Client: The target is a bacterial Lrp/AsnC family transcriptional regulator: MKDRQKRCKMRARHKRDKGYLFRIPGGMNMVKGYVLISLVPGLEENTLSQVRVIPGVKDVTLVFGRWDALVEVKSKTLHELSRLIISQIRGLQGIQSTETLVSGEL

The starting nanobody, numbered sequentially like the target, is: QVQLQESGGGLVQAGGSLRLSCAASGSTSDISAMGWYRQAPGKQRELVAVIREKNTYYADSVKGRFTISRDNAKNTVYLQMDSLRPEDTAVYYCNAGHEFDVDIEYWGQGTQVTVSS

Structure prediction before any mutation:
Amino acid sequence: MKDRQKRCKMRARHKRDKGYLFRIPGGMNMVKGYVLISLVPGLEENTLSQVRVIPGVKDVTLVFGRWDALVEVKSKTLHELSRLIISQIRGLQGIQSTETLVSGEL
Amino acid sequence: QVQLQESGGGLVQAGGSLRLSCAASGSTSDISAMGWYRQAPGKQRELVAVIREKNTYYADSVKGRFTISRDNAKNTVYLQMDSLRPEDTAVYYCNAGHEFDVDIEYWGQGTQVTVSS
Repeated sequence: MKDRQKRCKMRARHKRDKGYLFRIPGGMNMVKGYVLISLVPGLEENTLSQVRVIPGVKDVTLVFGRWDALVEVKSKTLHELSRLIISQIRGLQGIQSTETLVSGEL
Repeated sequence: QVQLQESGGGLVQAGGSLRLSCAASGSTSDISAMGWYRQAPGKQRELVAVIREKNTYYADSVKGRFTISRDNAKNTVYLQMDSLRPEDTAVYYCNAGHEFDVDIEYWGQGTQVTVSS
């Protein structure tokens, strides 16, 4: 289990998760975000297959332009959303860059 | 807590098949992805296959030979391993990820697969 230490870093800061909540069946509120990703040429399908199996990833949409895909993500808190993106998405070898957008629904 | 129990490992000749099973028990409602890693002696642990809902991922070294599947009613993931090669010899570990907390992972104790030539 030694490899788990690289992904278990905790941040001391805790943001309030009351601002932007989504309701799901079963009464649990979720935080929603979108991650724009650019992909290493030649690794696109391998990388997207890995993204689709990450817990918290709800959808992956191919886009055209400076970015290659838009990833919809959900988690219980903003802190957990940030850690999902940093540790699970950004850690994939086939990802060149990311930009995160947290949902601002009113 | 979640406990993972692997079964199905053993000794098999090259070209043969094995089916690994991993049953999850305990507080399983928040398990999302389940999958398999393997580690050969003197080598780093590597990802073999993952299943999450309808999506799957396979390492390039096993594509077309291994198939992952999941029975949600039994909280059990399976790895069908066909056309086995000596380089598939390793300890295979079941892994499960938590739906809402990226820091929570569960691991089985591992099951030995030995492929003889």

Consultant: All structures and binding outcomes here come from computational prediction, not measurement.

Client: Binder Arg52, in CDR2, hydrogen-bonds to the target backbone at Arg52, Ile54 and Val57; Phe100, in CDR3, rests against target Met30 and Lys76. True or false: Arg52 to Phe with Phe100 to Glu changes binding very little.

Consultant: False; predicted binding deteriorates sharply, with no reliable pose. Losing those hydrogen bonds or burying a charge beside Met30 could be responsible.

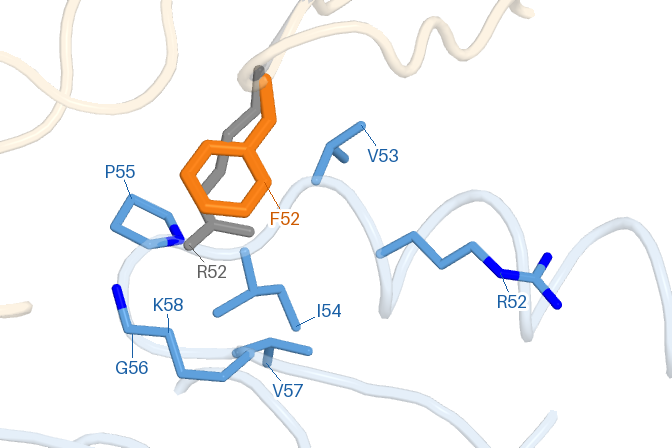
Binder Arg52 to Phe beside target residues 52–58, with the old side chain gray, the new orange and the target blue. In every panel, a dashed line is a polar contact in that particular model; the description keeps to bonds found in a majority of the models.

Client: Binder Ser32, in CDR1, touches target Pro55. Should I expect Ser32 to Gly, Arg52 to Asn and Phe100 to Tyr to boost binding?

Consultant: No, expect a steep decline and no dependable pose. Asparagine may be too short for arginine's backbone bonds, though no mutation is isolated.

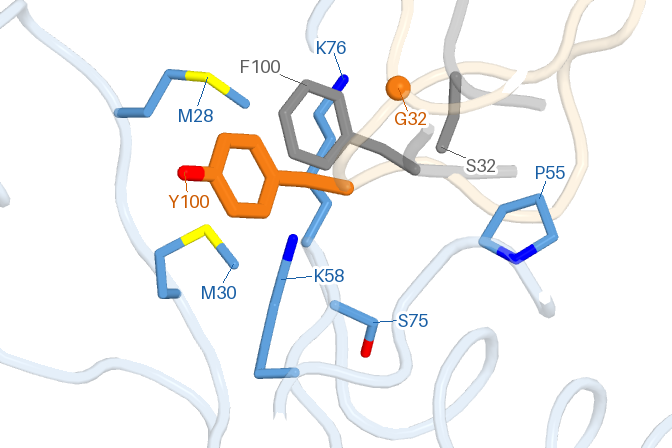
Phe100 to Tyr and Ser32 to Gly, with target Met30, Pro55 and Lys76.

Client: Summarise the consequence of Phe100 to Tyr alone, at the target's Met30 and Lys76.

Consultant: Essentially unaltered predicted binding, so the parent stays. In a shifted pose, tyrosine keeps both contacts, reaches target Met28 and forms a backbone hydrogen bond with Lys76. Either ring seems to suit.

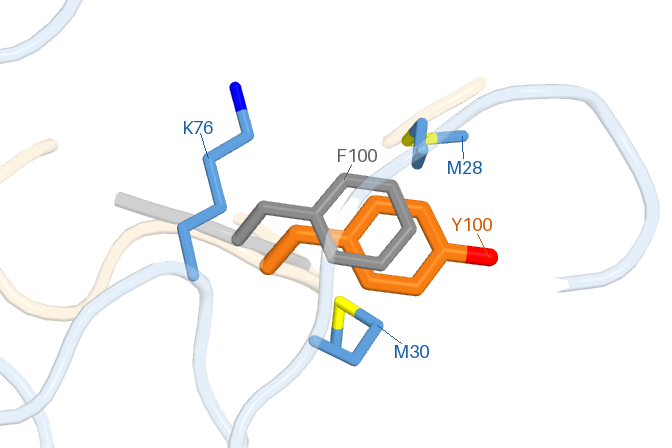
Phe100 to Tyr, with target Met28, Met30 and Lys76.

Client: Binder Asp101 sits near the like-charged target Glu80, and Val102 contacts target Arg83, Leu84 and Gln88. Do Arg52 to Asn, Asp101 to Ser and Val102 to Pro improve recognition?

Consultant: No, predicted recognition worsens. Ser101 only grazes the target, and Pro102 meets Glu80 and Leu84. Asn52 keeps just one of three backbone partners, and the shifted binder loses target Pro55, which plausibly explains the decline.

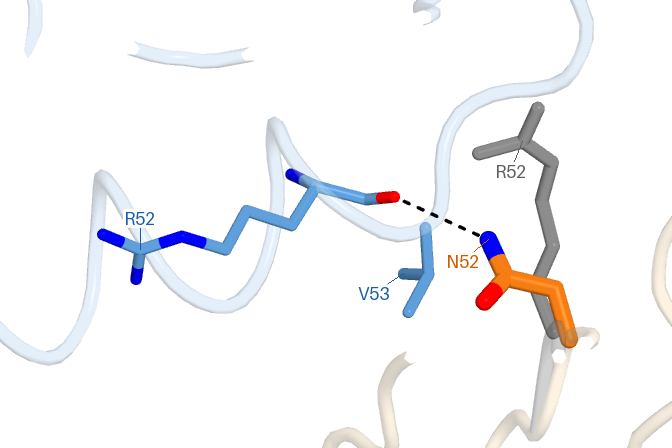
Binder Arg52 to Asn, with target Arg52 and Val53.

Client: Binder Asn55 leans on target Arg52. Should Asn55 to Gly with Phe100 to Tyr bind worse than the parent?

Consultant: Yes, far worse in the prediction, with no settled pose. Tyr100 alone is neutral, so suspicion falls on glycine, which removes a contact and may loosen CDR2.

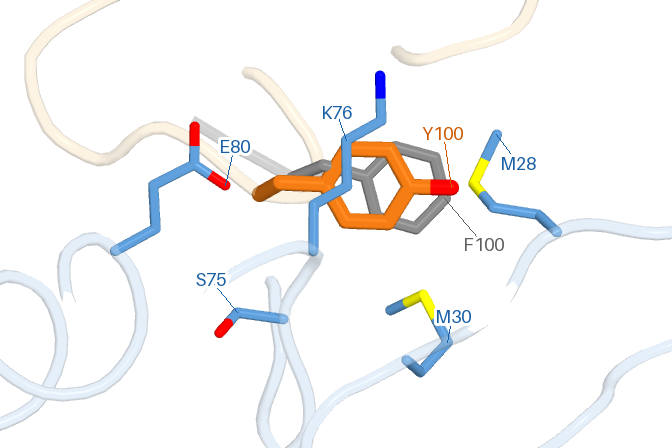
Phe100 to Tyr, with target Met28, Met30 and Lys76.

Client: Binder Val50 and Arg52 both touch target Val53. Assess whether Val50 to Ile with Arg52 to Gln damages binding.

Consultant: It does; predicted binding suffers badly, leaving no trustworthy pose. Isoleucine may crowd Val53, or glutamine may miss arginine's hydrogen bonds.

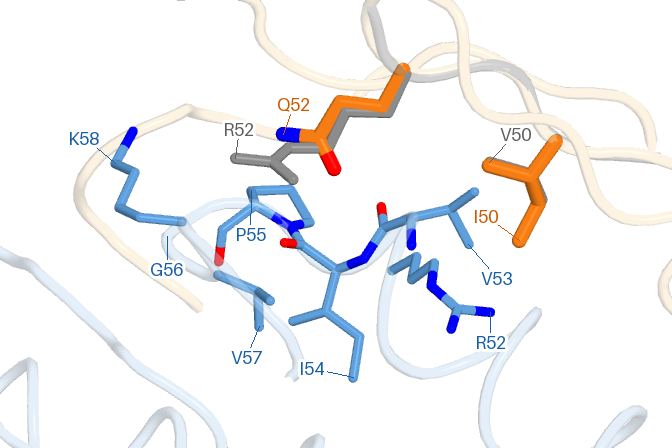
Binder Arg52 to Gln and Val50 to Ile, with target residues 52–58.

Client: Take the binder pair facing the target's Glu80–Gln88 helix. True or false: Asp101 to Tyr with Val102 to Pro changes binding very little.

Consultant: False; predicted binding improves, and this mutant becomes the parent. The pose shifts, with Tyr101 against Glu80 and Pro102 against Glu80, Arg83 and Leu84, its backbone hydrogen-bonded to Gln88. Relieved repulsion and a stiffer loop may both contribute.

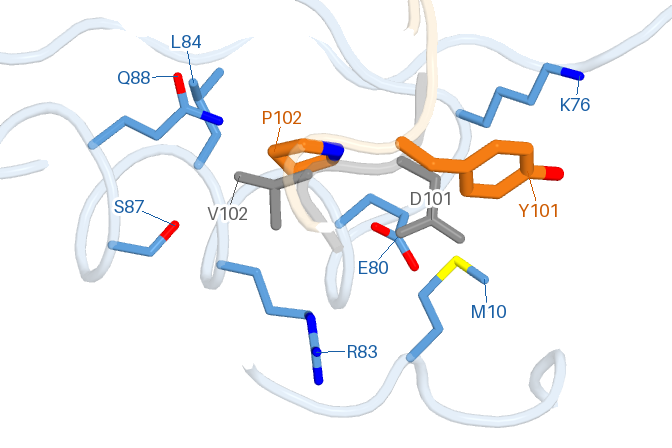
Val102 to Pro and Asp101 to Tyr, with target Glu80, Arg83, Leu84 and Gln88.

Client: Binder Tyr57 lies along target Ser49, Gln50 and Val53. Should I expect Tyr57 to Arg to boost binding?

Consultant: No, expect a large decline, with no convincing pose. This uncharged patch of helix probably suits a flat ring better than a flexible, charged chain.

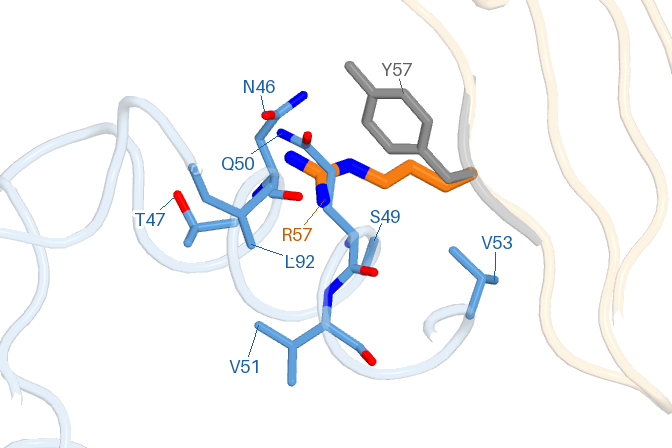
Tyr57 to Arg, with target Ser49, Gln50 and Val53.

Client: Binder Gly97 and Ile104, in CDR3, make no lasting target contact. Summarise the consequence of Gly97 to Asp with Ile104 to Gln.

Consultant: Greatly reduced predicted binding, and no reliable pose. Lost contacts cannot explain it; perhaps the loop's shape changes.

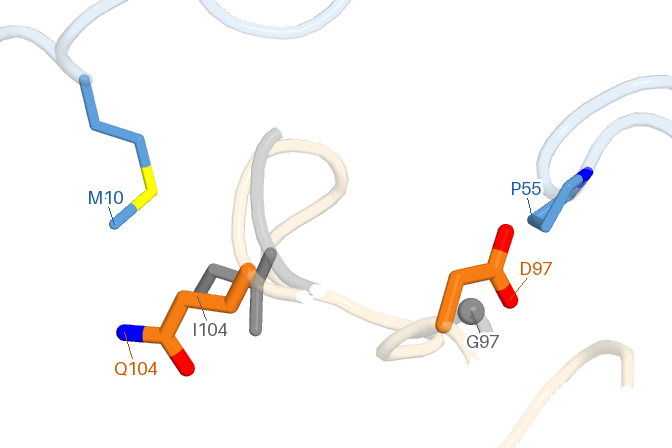
Gly97 to Asp and Ile104 to Gln, with target Met10 and Pro55.

Client: Binder Arg52 bonds to the target backbone, Phe100 covers Met30, and Pro102 sits against Leu84. Do Arg52 to Phe, Phe100 to Gln and Pro102 to Leu improve recognition?

Consultant: No, predicted recognition worsens greatly, and no pose stands out. Hydrogen bonds, a ring and a loop constraint all go together, so the cause is unresolved.

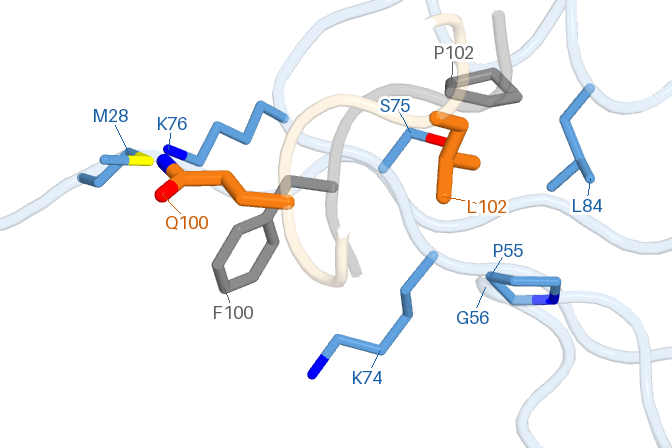
Pro102 to Leu and Phe100 to Gln, with target Met28, Lys76 and Leu84.

Client: Binder Arg52 also packs against target Val53, Ile54 and Pro55, while Gly97 has no steady partner. Should Arg52 to Tyr with Gly97 to Arg bind worse than the parent?

Consultant: No, it should bind better, and it becomes the parent. Tyr52 keeps that packing and hydrogen-bonds to target Lys58 and the Gly56 backbone. Arg97 touches Pro55 and bonds to Gln88. As the pose shifts, binder Glu53 gains a salt bridge with Lys58 and Asp103 a bond to Ser87, while Ser32 leaves Pro55. The added polar pairings probably help.

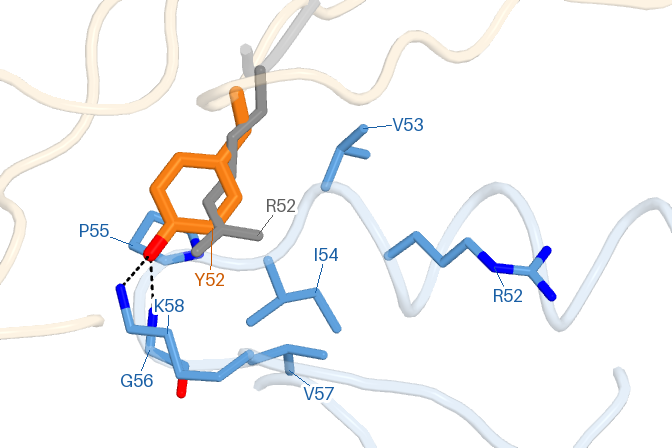
Binder Arg52 to Tyr, with target residues 52–58.

Client: Assess whether reverting Tyr52 to Arg, at the target's Gly56 and Lys58, damages binding while Arg97 stays.

Consultant: It does; predicted binding suffers heavily. Arginine bonds to the target backbone at Arg52 and Val57, but sits near the positive Lys58, and binder Glu53 loses its salt bridge as the pose moves. Tyrosine matters in this parent, probably by bonding without repelling Lys58.

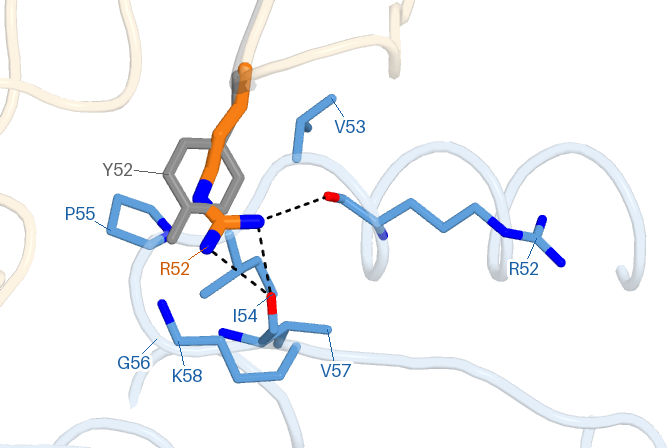
Binder Tyr52 to Arg, with target residues 52–58.

Client: Binder Tyr52 and Glu53 both engage target Lys58. True or false: Tyr52 to Asn with Glu53 to Arg changes binding very little.

Consultant: False; predicted binding deteriorates severely, with no dependable pose. Likely causes are the missing ring and a repulsion replacing the salt bridge.

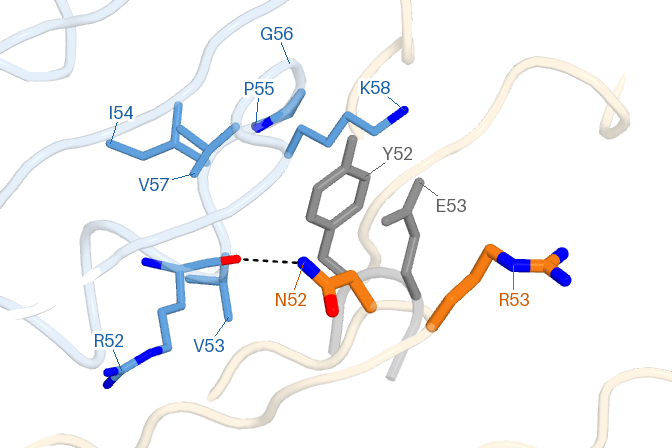
Tyr52 to Asn and Glu53 to Arg, with target residues 52–58.

Client: Binder Ile104 has no steady target contact. Should I expect Ile104 to Val to boost binding?

Consultant: Yes, a boost is predicted, and this mutant is the new parent. Valine makes no steady contact either; binder Ser32 regains Pro55 and Asp103 loses Ser87. The contacts don't explain the gain, which may be indirect.

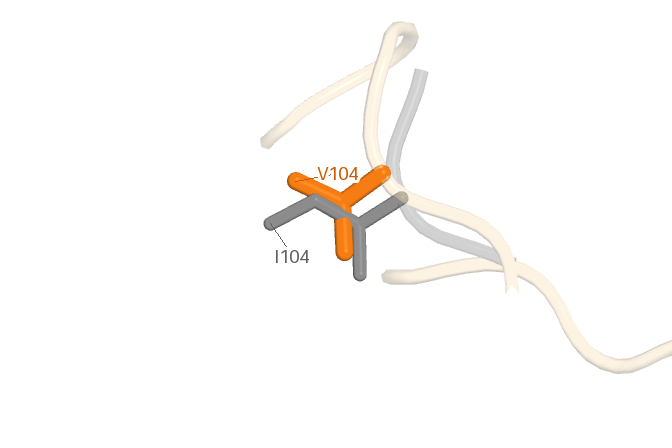
Ile104 to Val, with no target residue close enough to draw.

Client: Binder Tyr52 bonds to target Gly56 and Lys58, and Tyr57 now bonds to Asn46 besides packing along that helix. Summarise the consequence of Tyr52 to Asp with Tyr57 to Phe.

Consultant: Much reduced predicted binding, without a credible pose. Aspartate could attract Lys58 but lacks the ring, and phenylalanine lacks the hydroxyl; either loss could matter.

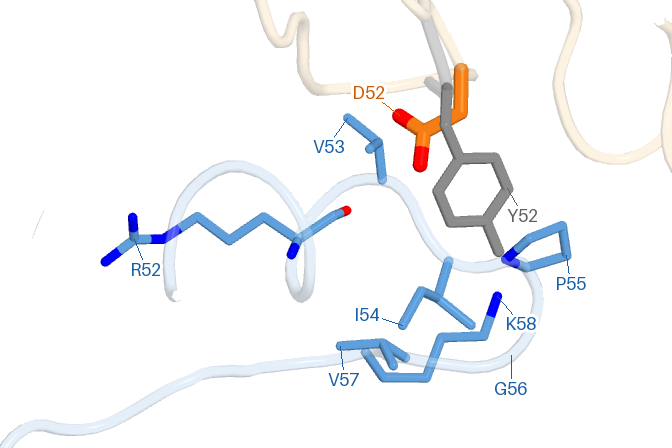
Tyr52 to Asp, with target residues 52–58.

Client: Binder Ser32 touches target Pro55, Lys54 has no steady partner, and Asn55 rests on target Arg52. Do Ser32 to Gly, Lys54 to Arg and Asn55 to Arg improve recognition?

Consultant: Yes, predicted recognition improves, and all three carry forward. Gly32 only brushes Pro55, Arg97 leaves it, and Arg54 stays unengaged. Arg55 hydrogen-bonds to the target backbone at Arg52, Val57 and Lys58, despite nearby positive charge. Those bonds are the likeliest reason, though Arg55 is never tested alone.

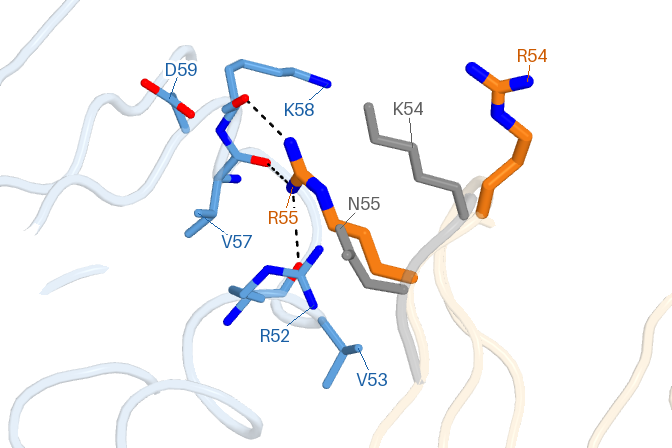
Binder Asn55 to Arg and Lys54 to Arg, with target Arg52, Val57 and Lys58.

Client: Binder Ala33 sits against target Pro55, and Thr56 skims target Arg52 and Val53. Should Ala33 to Met with Thr56 to Ser bind worse than the parent?

Consultant: Yes, far worse in the prediction, with no settled pose. Methionine may not fit against Pro55, though serine could contribute.

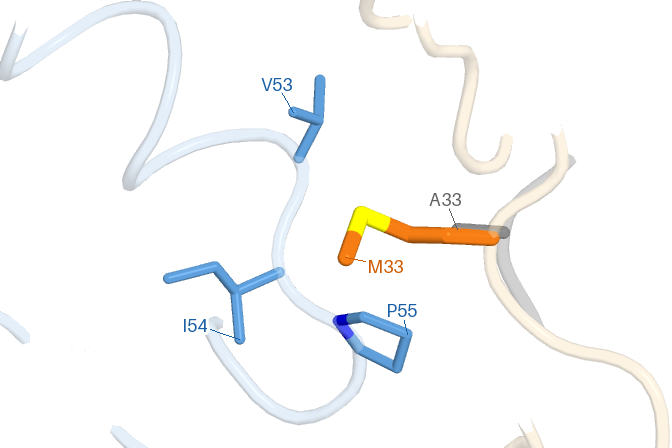
Ala33 to Met, with target Val53, Ile54 and Pro55.

Client: Binder Gly32 and Tyr58 lightly touch target Pro55 and Asn46, respectively. Assess whether Gly32 to Arg with Tyr58 to Arg damages binding.

Consultant: It does; predicted binding suffers greatly, and no reliable pose emerges. Such slight contacts explain little, but added bulk or positive charge may be unwelcome.

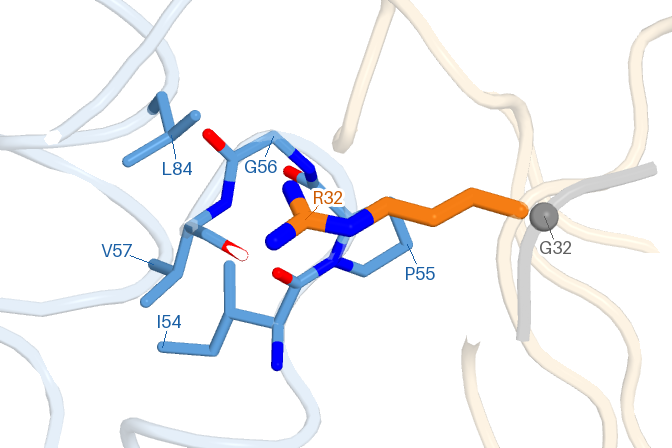
Gly32 to Arg, with target Ile54, Pro55 and Gly56.

Client: Binder Tyr52 bonds to target Gly56 and Lys58, Thr56 grazes Val53, and Arg97 bonds to Gln88. True or false: Tyr52 to Phe, Thr56 to Val and Arg97 to Gln change binding very little.

Consultant: False; predicted binding deteriorates steeply, with no convincing pose. Phenylalanine lacks tyrosine's bonding hydroxyl and glutamine may not reach Gln88, but neither is isolated.

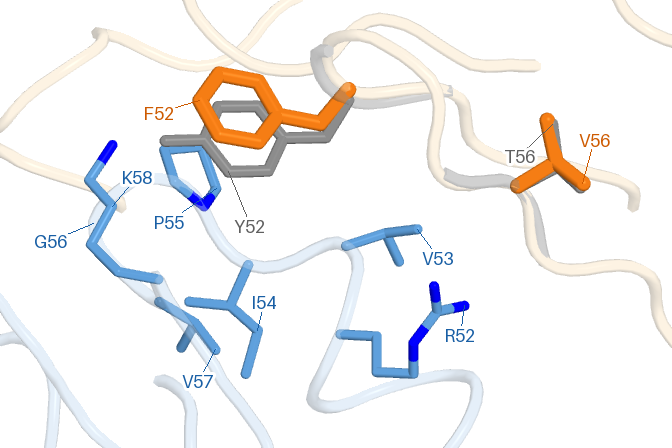
Tyr52 to Phe and Thr56 to Val, with target residues 52–58.

Client: Which design is best overall?

Consultant: The current parent, with Gly32, Tyr52, Arg54, Arg55, Arg97, Tyr101, Pro102 and Val104. It is predicted to bind far better than the start, through a confidently modelled interface.

Its sequence is: QVQLQESGGGLVQAGGSLRLSCAASGSTSDIGAMGWYRQAPGKQRELVAVIYERRTYYADSVKGRFTISRDNAKNTVYLQMDSLRPEDTAVYYCNARHEFYPDVEYWGQGTQVTVSS

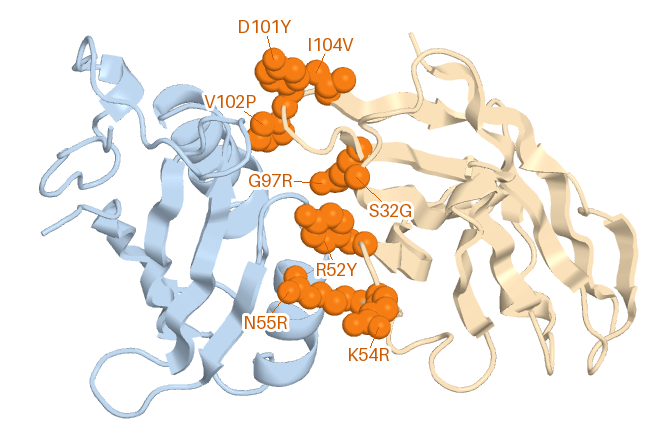
The whole final complex, with the target pale blue, the binder pale orange and changed side chains as orange spheres.

Client: What does this target want from a binder?

Consultant: The predictions favor a CDR2 that combines packing with hydrogen bonds along target residues 52–58: tyrosine at binder position 52, arginine at 55 and valine at 50. Binder Glu53 and Glu99 pair with target Lys58, Tyr57 covers the Asn46–Val53 helix, and small residues at 32 and 33 face Pro55.

In CDR3, they favor phenylalanine or tyrosine at 100, against target Met30 and Lys76. Arg97, Tyr101, Pro102 and Asp103 hold the Glu80–Gln88 helix, with Asp103 salt-bridged to Arg83 and Val104 apparently helping indirectly.

They disfavor arginine at binder position 57, or at 52 once Arg97 is present. With less certainty, since these come in combinations, avoid bulk at 32 and 33, short side chains or phenylalanine at 52, positive charge at 53, glycine at 55, and losing the ring at 100.